The target is a lipid/polyisoprenoid-binding YceI-like domain-containing protein from Bacillales.

Target sequence: MTKTVWNVDKSHSTVDFSVKHMMFATVKGGFHQYDATIVADPTDLTTADIEFVVDVASIDTRSSDRDAHLRSGDFFDVDNYPKMIFKATTIEKTDENEYNVTGDLTLRGTTKSETFSVLFEGTGQDPWGNEKAGFAVEGKIKRSDYGLTWNAPLEAGGVLVGDQIKIALQLQAAKG

Starting minibinder: MTLLEKYKPYFKEMFKLYAKYFGPKEEIAALYEAYMQDPDMQRELFNMFMDNPEADAYDIMDEYLARWRERVAQ

All structures, and the effects of all mutations, are computed rather than measured.

Round 1 makes E13Y/L17F in the binder's first helix. Glu13 packs on target Leu154, near the like-charged Glu155, and Leu17 packs on target Leu160. Is this bad news for predicted binding?

Result: Yes, it suffers, and the starting design remains the template. The variant has no reliable pose. Two rings may crowd this target loop, but neither can be blamed alone.

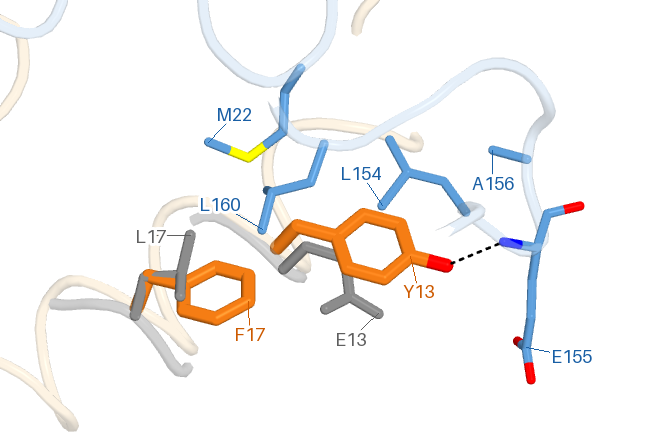
E13Y/L17F near target Leu154, Glu155 and Leu160, with old side chains gray, new ones orange and target residues blue. These views use one predicted model apiece and draw its polar contacts as dashes; some don't hold up in repeat predictions, and the text doesn't count them.

Round 2 tries L17K/A55V. Leu17 rests on target Leu160, while the binder's loop residue Ala55 grazes target Thr26 and Lys28. Does this reduce predicted affinity?

Result: Yes, sharply. The binder cannot be placed with confidence. Lysine brings a charge to a greasy patch, a plausible cost, though the valine may contribute.

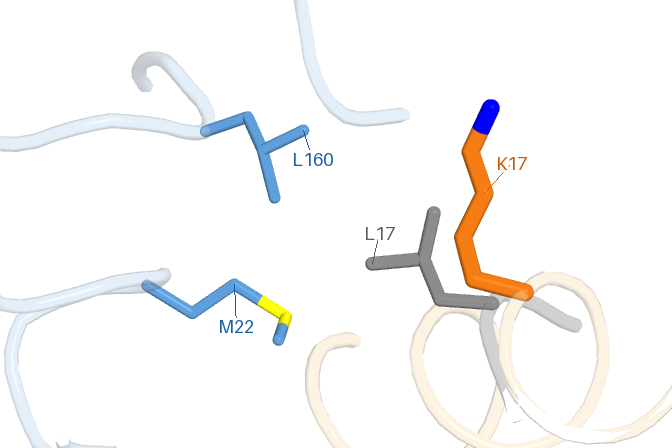
L17K, laid onto the template's pose, near target Met22 and Leu160.

Round 3 tests Y7L/Y21W in helix 1. Tyr7 packs on target Phe24. Tyr21 lies against target Ser63, Asp65 and Arg66, and its backbone hydrogen-bonds to Ser63. How does the variant compare with the template in predicted affinity?

Result: It outperforms it and becomes the template. Leu7 only brushes Phe24, and Trp21 packs on Arg66. A broad indole suits arginine's flat, charged end, which may outweigh the contacts lost.

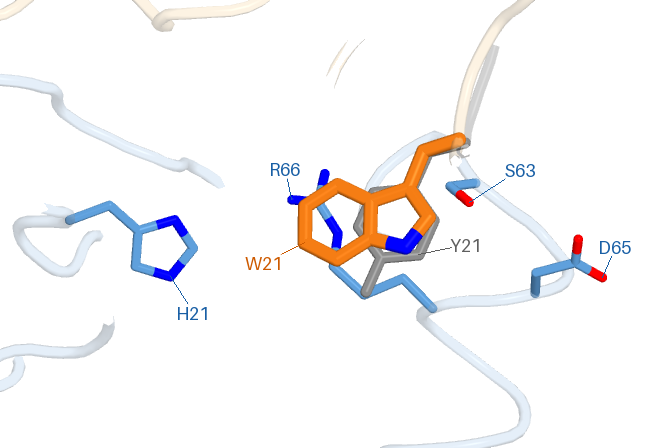
Y21W among target His21, Ser63, Asp65 and Arg66.

Round 4 introduces L7V/A57S. Leu7 grazes target Phe24, and Ala57, in helix 4, makes a backbone-to-backbone hydrogen bond with Thr26 on a target strand. Does this spell trouble for modelled binding?

Result: Yes, it suffers badly, and no dependable pose emerges. Serine could make the same backbone bond, so the contacts offer no clear explanation. Both new residues favor helices less, which may matter.

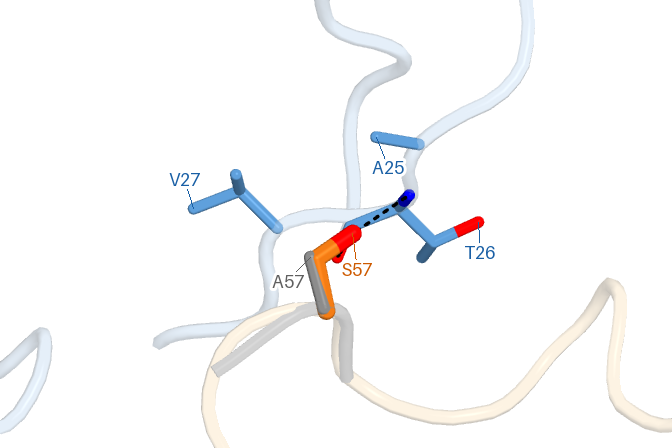
A57S beside target Ala25, Thr26 and Val27.

Round 5 makes F22L/F49T. Binder Phe22, in helix 1, packs on target Arg62 and Ser63, and Phe49, in helix 3, on target Phe24. Does this lower expected affinity?

Result: Yes, greatly. The pose becomes uncertain. Removing both rings probably weakens two separate patches, with small, polar threonine a poor partner for Phe24.

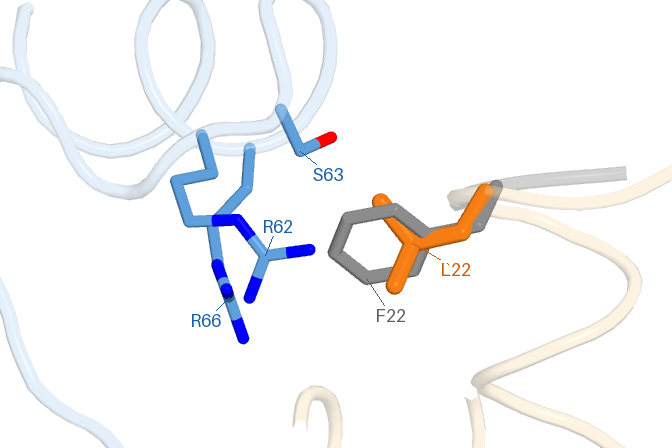
F22L, laid onto the template's pose, near target Arg62, Ser63 and Arg66.

Round 6 tries L7Y/F11I. Both helix 1 residues face target Phe24, Leu7 lightly and Phe11 closely. Where does predicted affinity stand against the template's?

Result: It falls short. Tyr7 finds no lasting contact, and Ile11 only skims Phe24. Since tyrosine served at position 7 originally, the lost ring at 11 is the likelier cause.

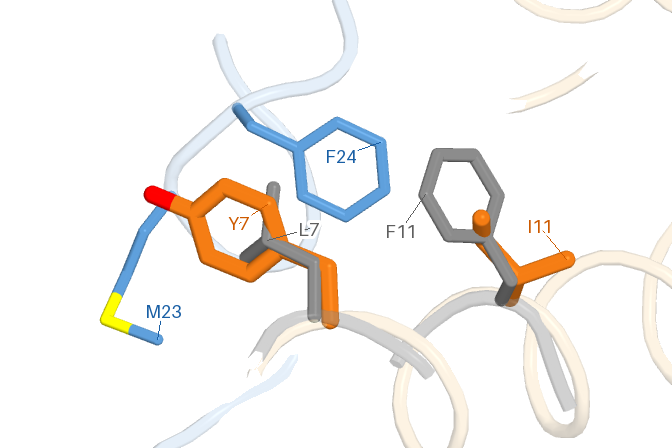
L7Y/F11I beside target Met23 and Phe24.

Round 7 tests P9Q/W21G in helix 1. Pro9 packs on target Ala156, and Trp21 on target Arg66. Is this bad news for computed binding?

Result: Yes, it drops steeply, with no trustworthy pose. Glycine leaves nothing to cover Arg66 and may loosen the helix. The share owed to Gln9 is unknown.

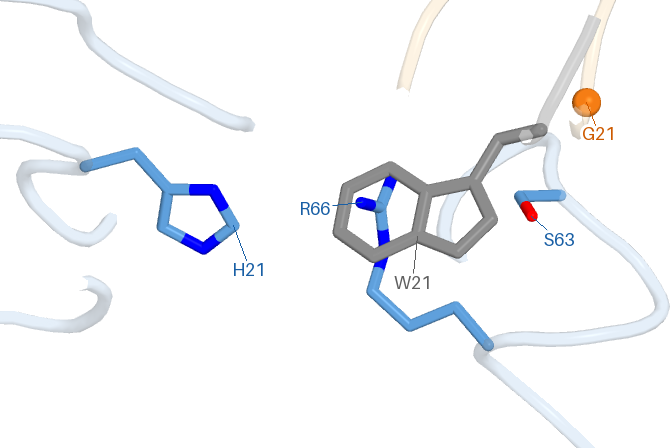
W21G near target His21, Ser63 and Arg66.

Round 8 pairs L7Y/W21D, replacing the leucine that brushes target Phe24 and the tryptophan on target Arg66. Does this reduce predicted affinity?

Result: Yes, heavily, and the pose is unresolved. Aspartate could in principle pair with arginine, but it offers little packing surface and may be repelled by target Asp65. L7Y also appeared in round 6's milder loss, which points toward position 21.

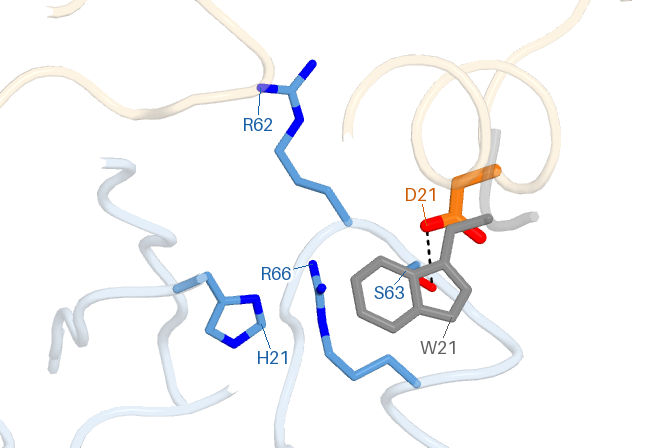
W21D near target His21, Arg62, Ser63 and Arg66.

Round 9 introduces A55K/D59L. Ala55 lightly touches target Thr26 and Lys28, and Asp59, in helix 4, forms a salt bridge with target Arg62. How does predicted affinity compare with the template's?

Result: It is higher, and both mutations enter the template. Lys55 grazes Thr26, while Leu59 packs on Arg62. Binder Asp56 and Asp62 already pair with that arginine, so covering its hydrocarbon stem may be worth more than another charge.

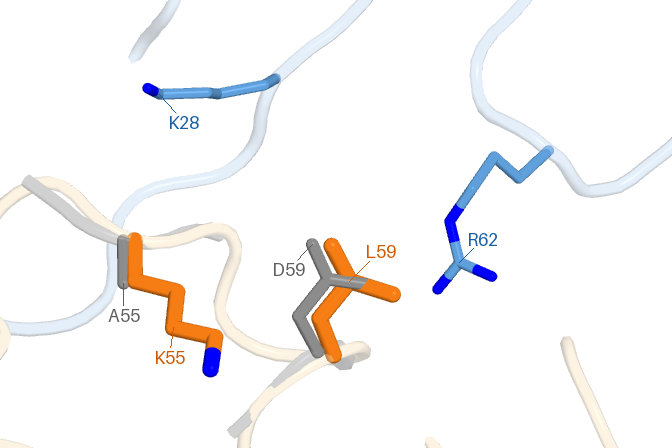
A55K/D59L beside target Lys28 and Arg62.

Round 10 makes L17V/L59N. Leu17 contacts target Leu160, and Leu59 lies along target Arg62. Is modelled binding in for trouble?

Result: Yes, it suffers greatly. Val17 packs on target Met22 instead, and Asn59 hardly reaches Arg62. Binder Tyr58 gains contacts with target His21 and Val27, but binder Pro53 loses its backbone bond to target Lys20. Valine seems too short for Leu160, and asparagine offers neither leucine's packing nor aspartate's charge.

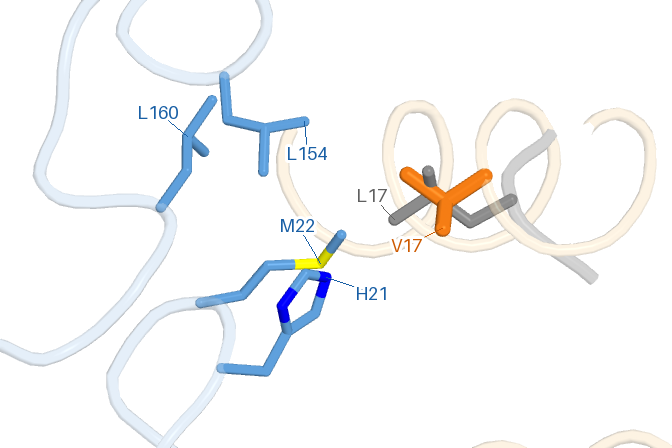
L17V among target His21, Met22, Leu154 and Leu160.

Round 11 tries F22M/P24N. Binder Phe22 packs on target Arg62 and Ser63, while binder Pro24, in a loop, has no consistent target contact. Does this lower expected affinity?

Result: No, it stays about the same, and the template is unchanged. Binder Met22 keeps both contacts, and Asn24 makes no steady one. Binder Tyr58 adds packing on target Val27 and a hydrogen bond to target Arg66. Long, flexible methionine apparently can stand in for the ring.

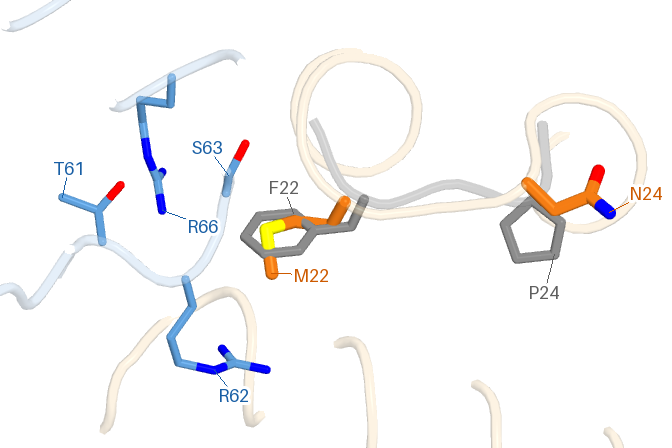
F22M/P24N with target Thr61, Arg62, Ser63 and Arg66.

Round 12 tests E13S/F22L. Glu13 now packs on target Met22 and Leu154, and binder Phe22 on target Arg62 and Ser63. How does the variant measure up in predicted affinity?

Result: It falls far short. Ser13 barely reaches either partner, suggesting that glutamate's length matters. Leu22 keeps its contacts and binder Tyr58 gains target Val27, yet F22L also featured in round 5's loss, so leucine remains suspect.

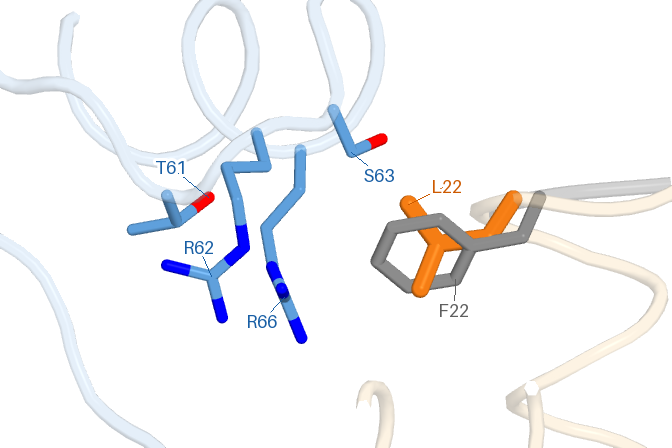
F22L near target Thr61, Arg62, Ser63 and Arg66.

Round 13 introduces W21E/L59D. In the current template, Trp21 packs on target Asp65 and Arg66 and bonds through its backbone to target Ser63. Leu59 packs on target Arg62. Is this bad news for predicted binding?

Result: Yes, it plunges, and no convincing pose is found. Earlier templates tolerated Asp59, so suspicion falls mainly on Glu21. As in round 8, an acid seems unable to replace the ring.

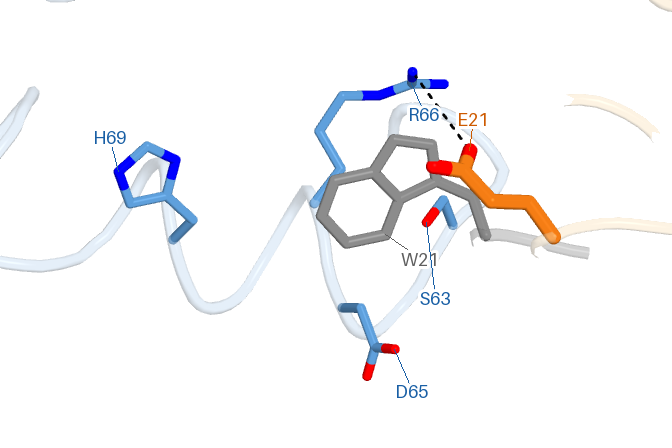
W21E near target Ser63, Asp65, Arg66 and His69.

Round 14 makes M14I/F49Y. Met14, in helix 1, packs on target Met22, and Phe49 on target Phe24. Does this reduce computed affinity?

Result: Yes, severely. Both contacts survive and Ile14 adds Phe24, so the contacts do not explain the loss. A branched side chain or an extra hydroxyl may fit this nonpolar cluster poorly.

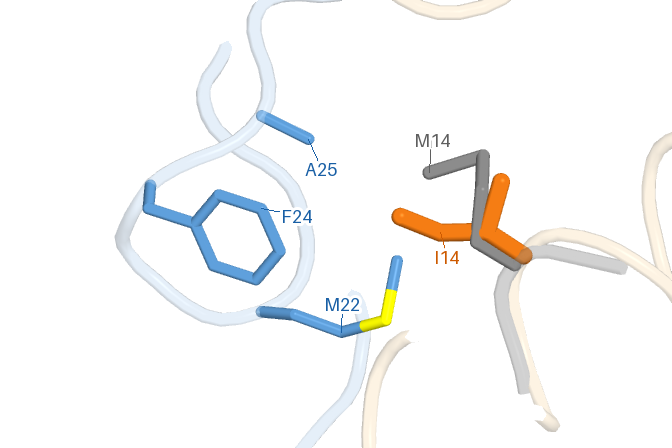
M14I beside target Met22, Phe24 and Ala25.

Round 15 tries L7M/Y10F in helix 1. Leu7 skims target Phe24. Tyr10 packs on target Met22, Met23, Phe24, Leu154 and Ala156, and hydrogen-bonds to the backbone of target Ala156 and Gly157. How does predicted affinity compare with the template's?

Result: It is far lower. Met7 packs more fully on Phe24, but Phe10 loses the hydrogen bonds and the Met23 contact. The missing hydroxyl is the likely cause, as it ties the ring to the target's loop.

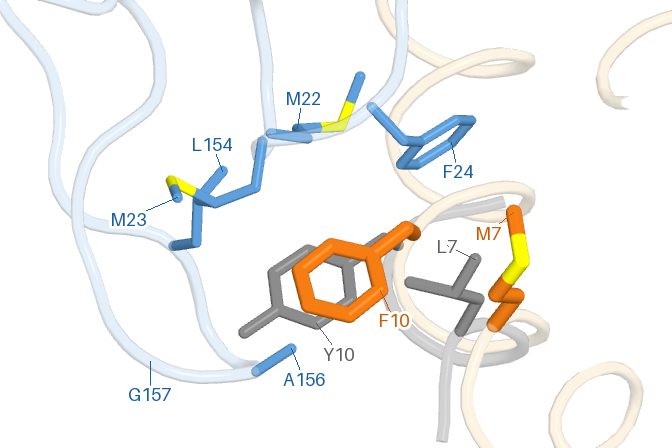
L7M/Y10F among target Met22, Met23, Phe24, Leu154, Ala156 and Gly157.

Round 16 tests L17Y/P24Q. Leu17 packs on target Leu160, and binder Pro24 makes no steady target contact. Does this spell trouble for modelled binding?

Result: No, it rises, and the variant becomes the template. Tyr17 spans target Met22 and Leu160, while Gln24 stays clear. Binder Trp21 trades target Asp65 for His21 and Leu160, and binder Tyr58 gains target Val27. The links from binder Pro53 to target Lys20 and binder Glu54 to target Lys166 disappear. Wider nonpolar coverage probably helps, hinting that round 1's loss came from Tyr13 or from phenylalanine's lack of a hydroxyl.

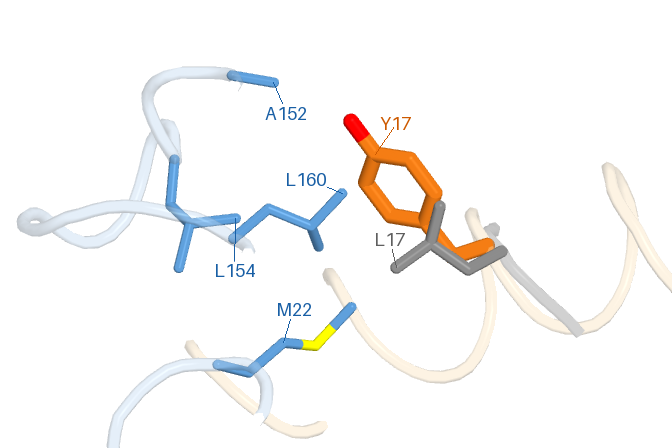
L17Y among target Met22, Ala152, Leu154 and Leu160.

The best design carries Y7L/L17Y/Y21W/P24Q/A55K/D59L. It has a confidently modelled interface and is predicted to bind far better than the starting design.

Final sequence: MTLLEKLKPYFKEMFKYYAKWFGQKEEIAALYEAYMQDPDMQRELFNMFMDNPEKDAYLIMDEYLARWRERVAQ

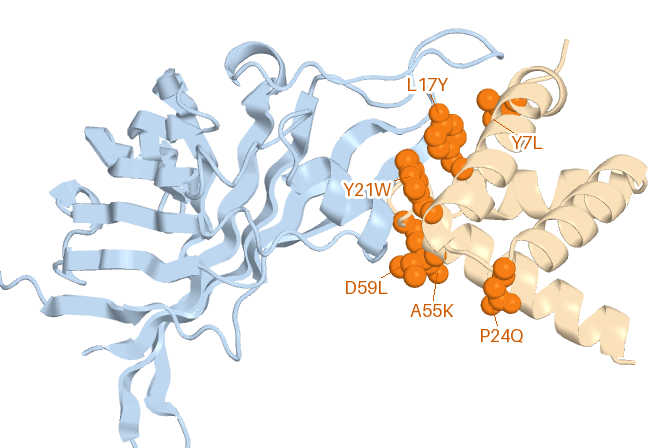
The final complex, with the target pale blue, the binder pale orange and side chains that differ from the start as orange spheres.

Since mutations came in pairs, preferences at single positions are inferences. Around target Met22, Phe24, Leu154 and Leu160, the predictions favor broad packing: binder Tyr10 with its hydroxyl bonded to the target backbone, phenylalanines at 11 and 49, methionine at 14, a long glutamate at 13 and tyrosine at 17.

At target Arg62 and Arg66, they favor covering the arginines with binder Trp21, phenylalanine or methionine at 22, and Leu59, while Asp56 and Asp62 supply salt bridges. Binder Pro53, Glu54, Asp56 and Ala57 hydrogen-bond to the strand bearing target Thr26 and Lys28, and that arrangement looks worth preserving.

The predictions disfavor glycine or acids at binder position 21, lysine or valine at 17, leucine at 22, a shortened side chain at 13 and loss of the Tyr10 hydroxyl. Even conservative swaps around target Met22 and Phe24 can be costly.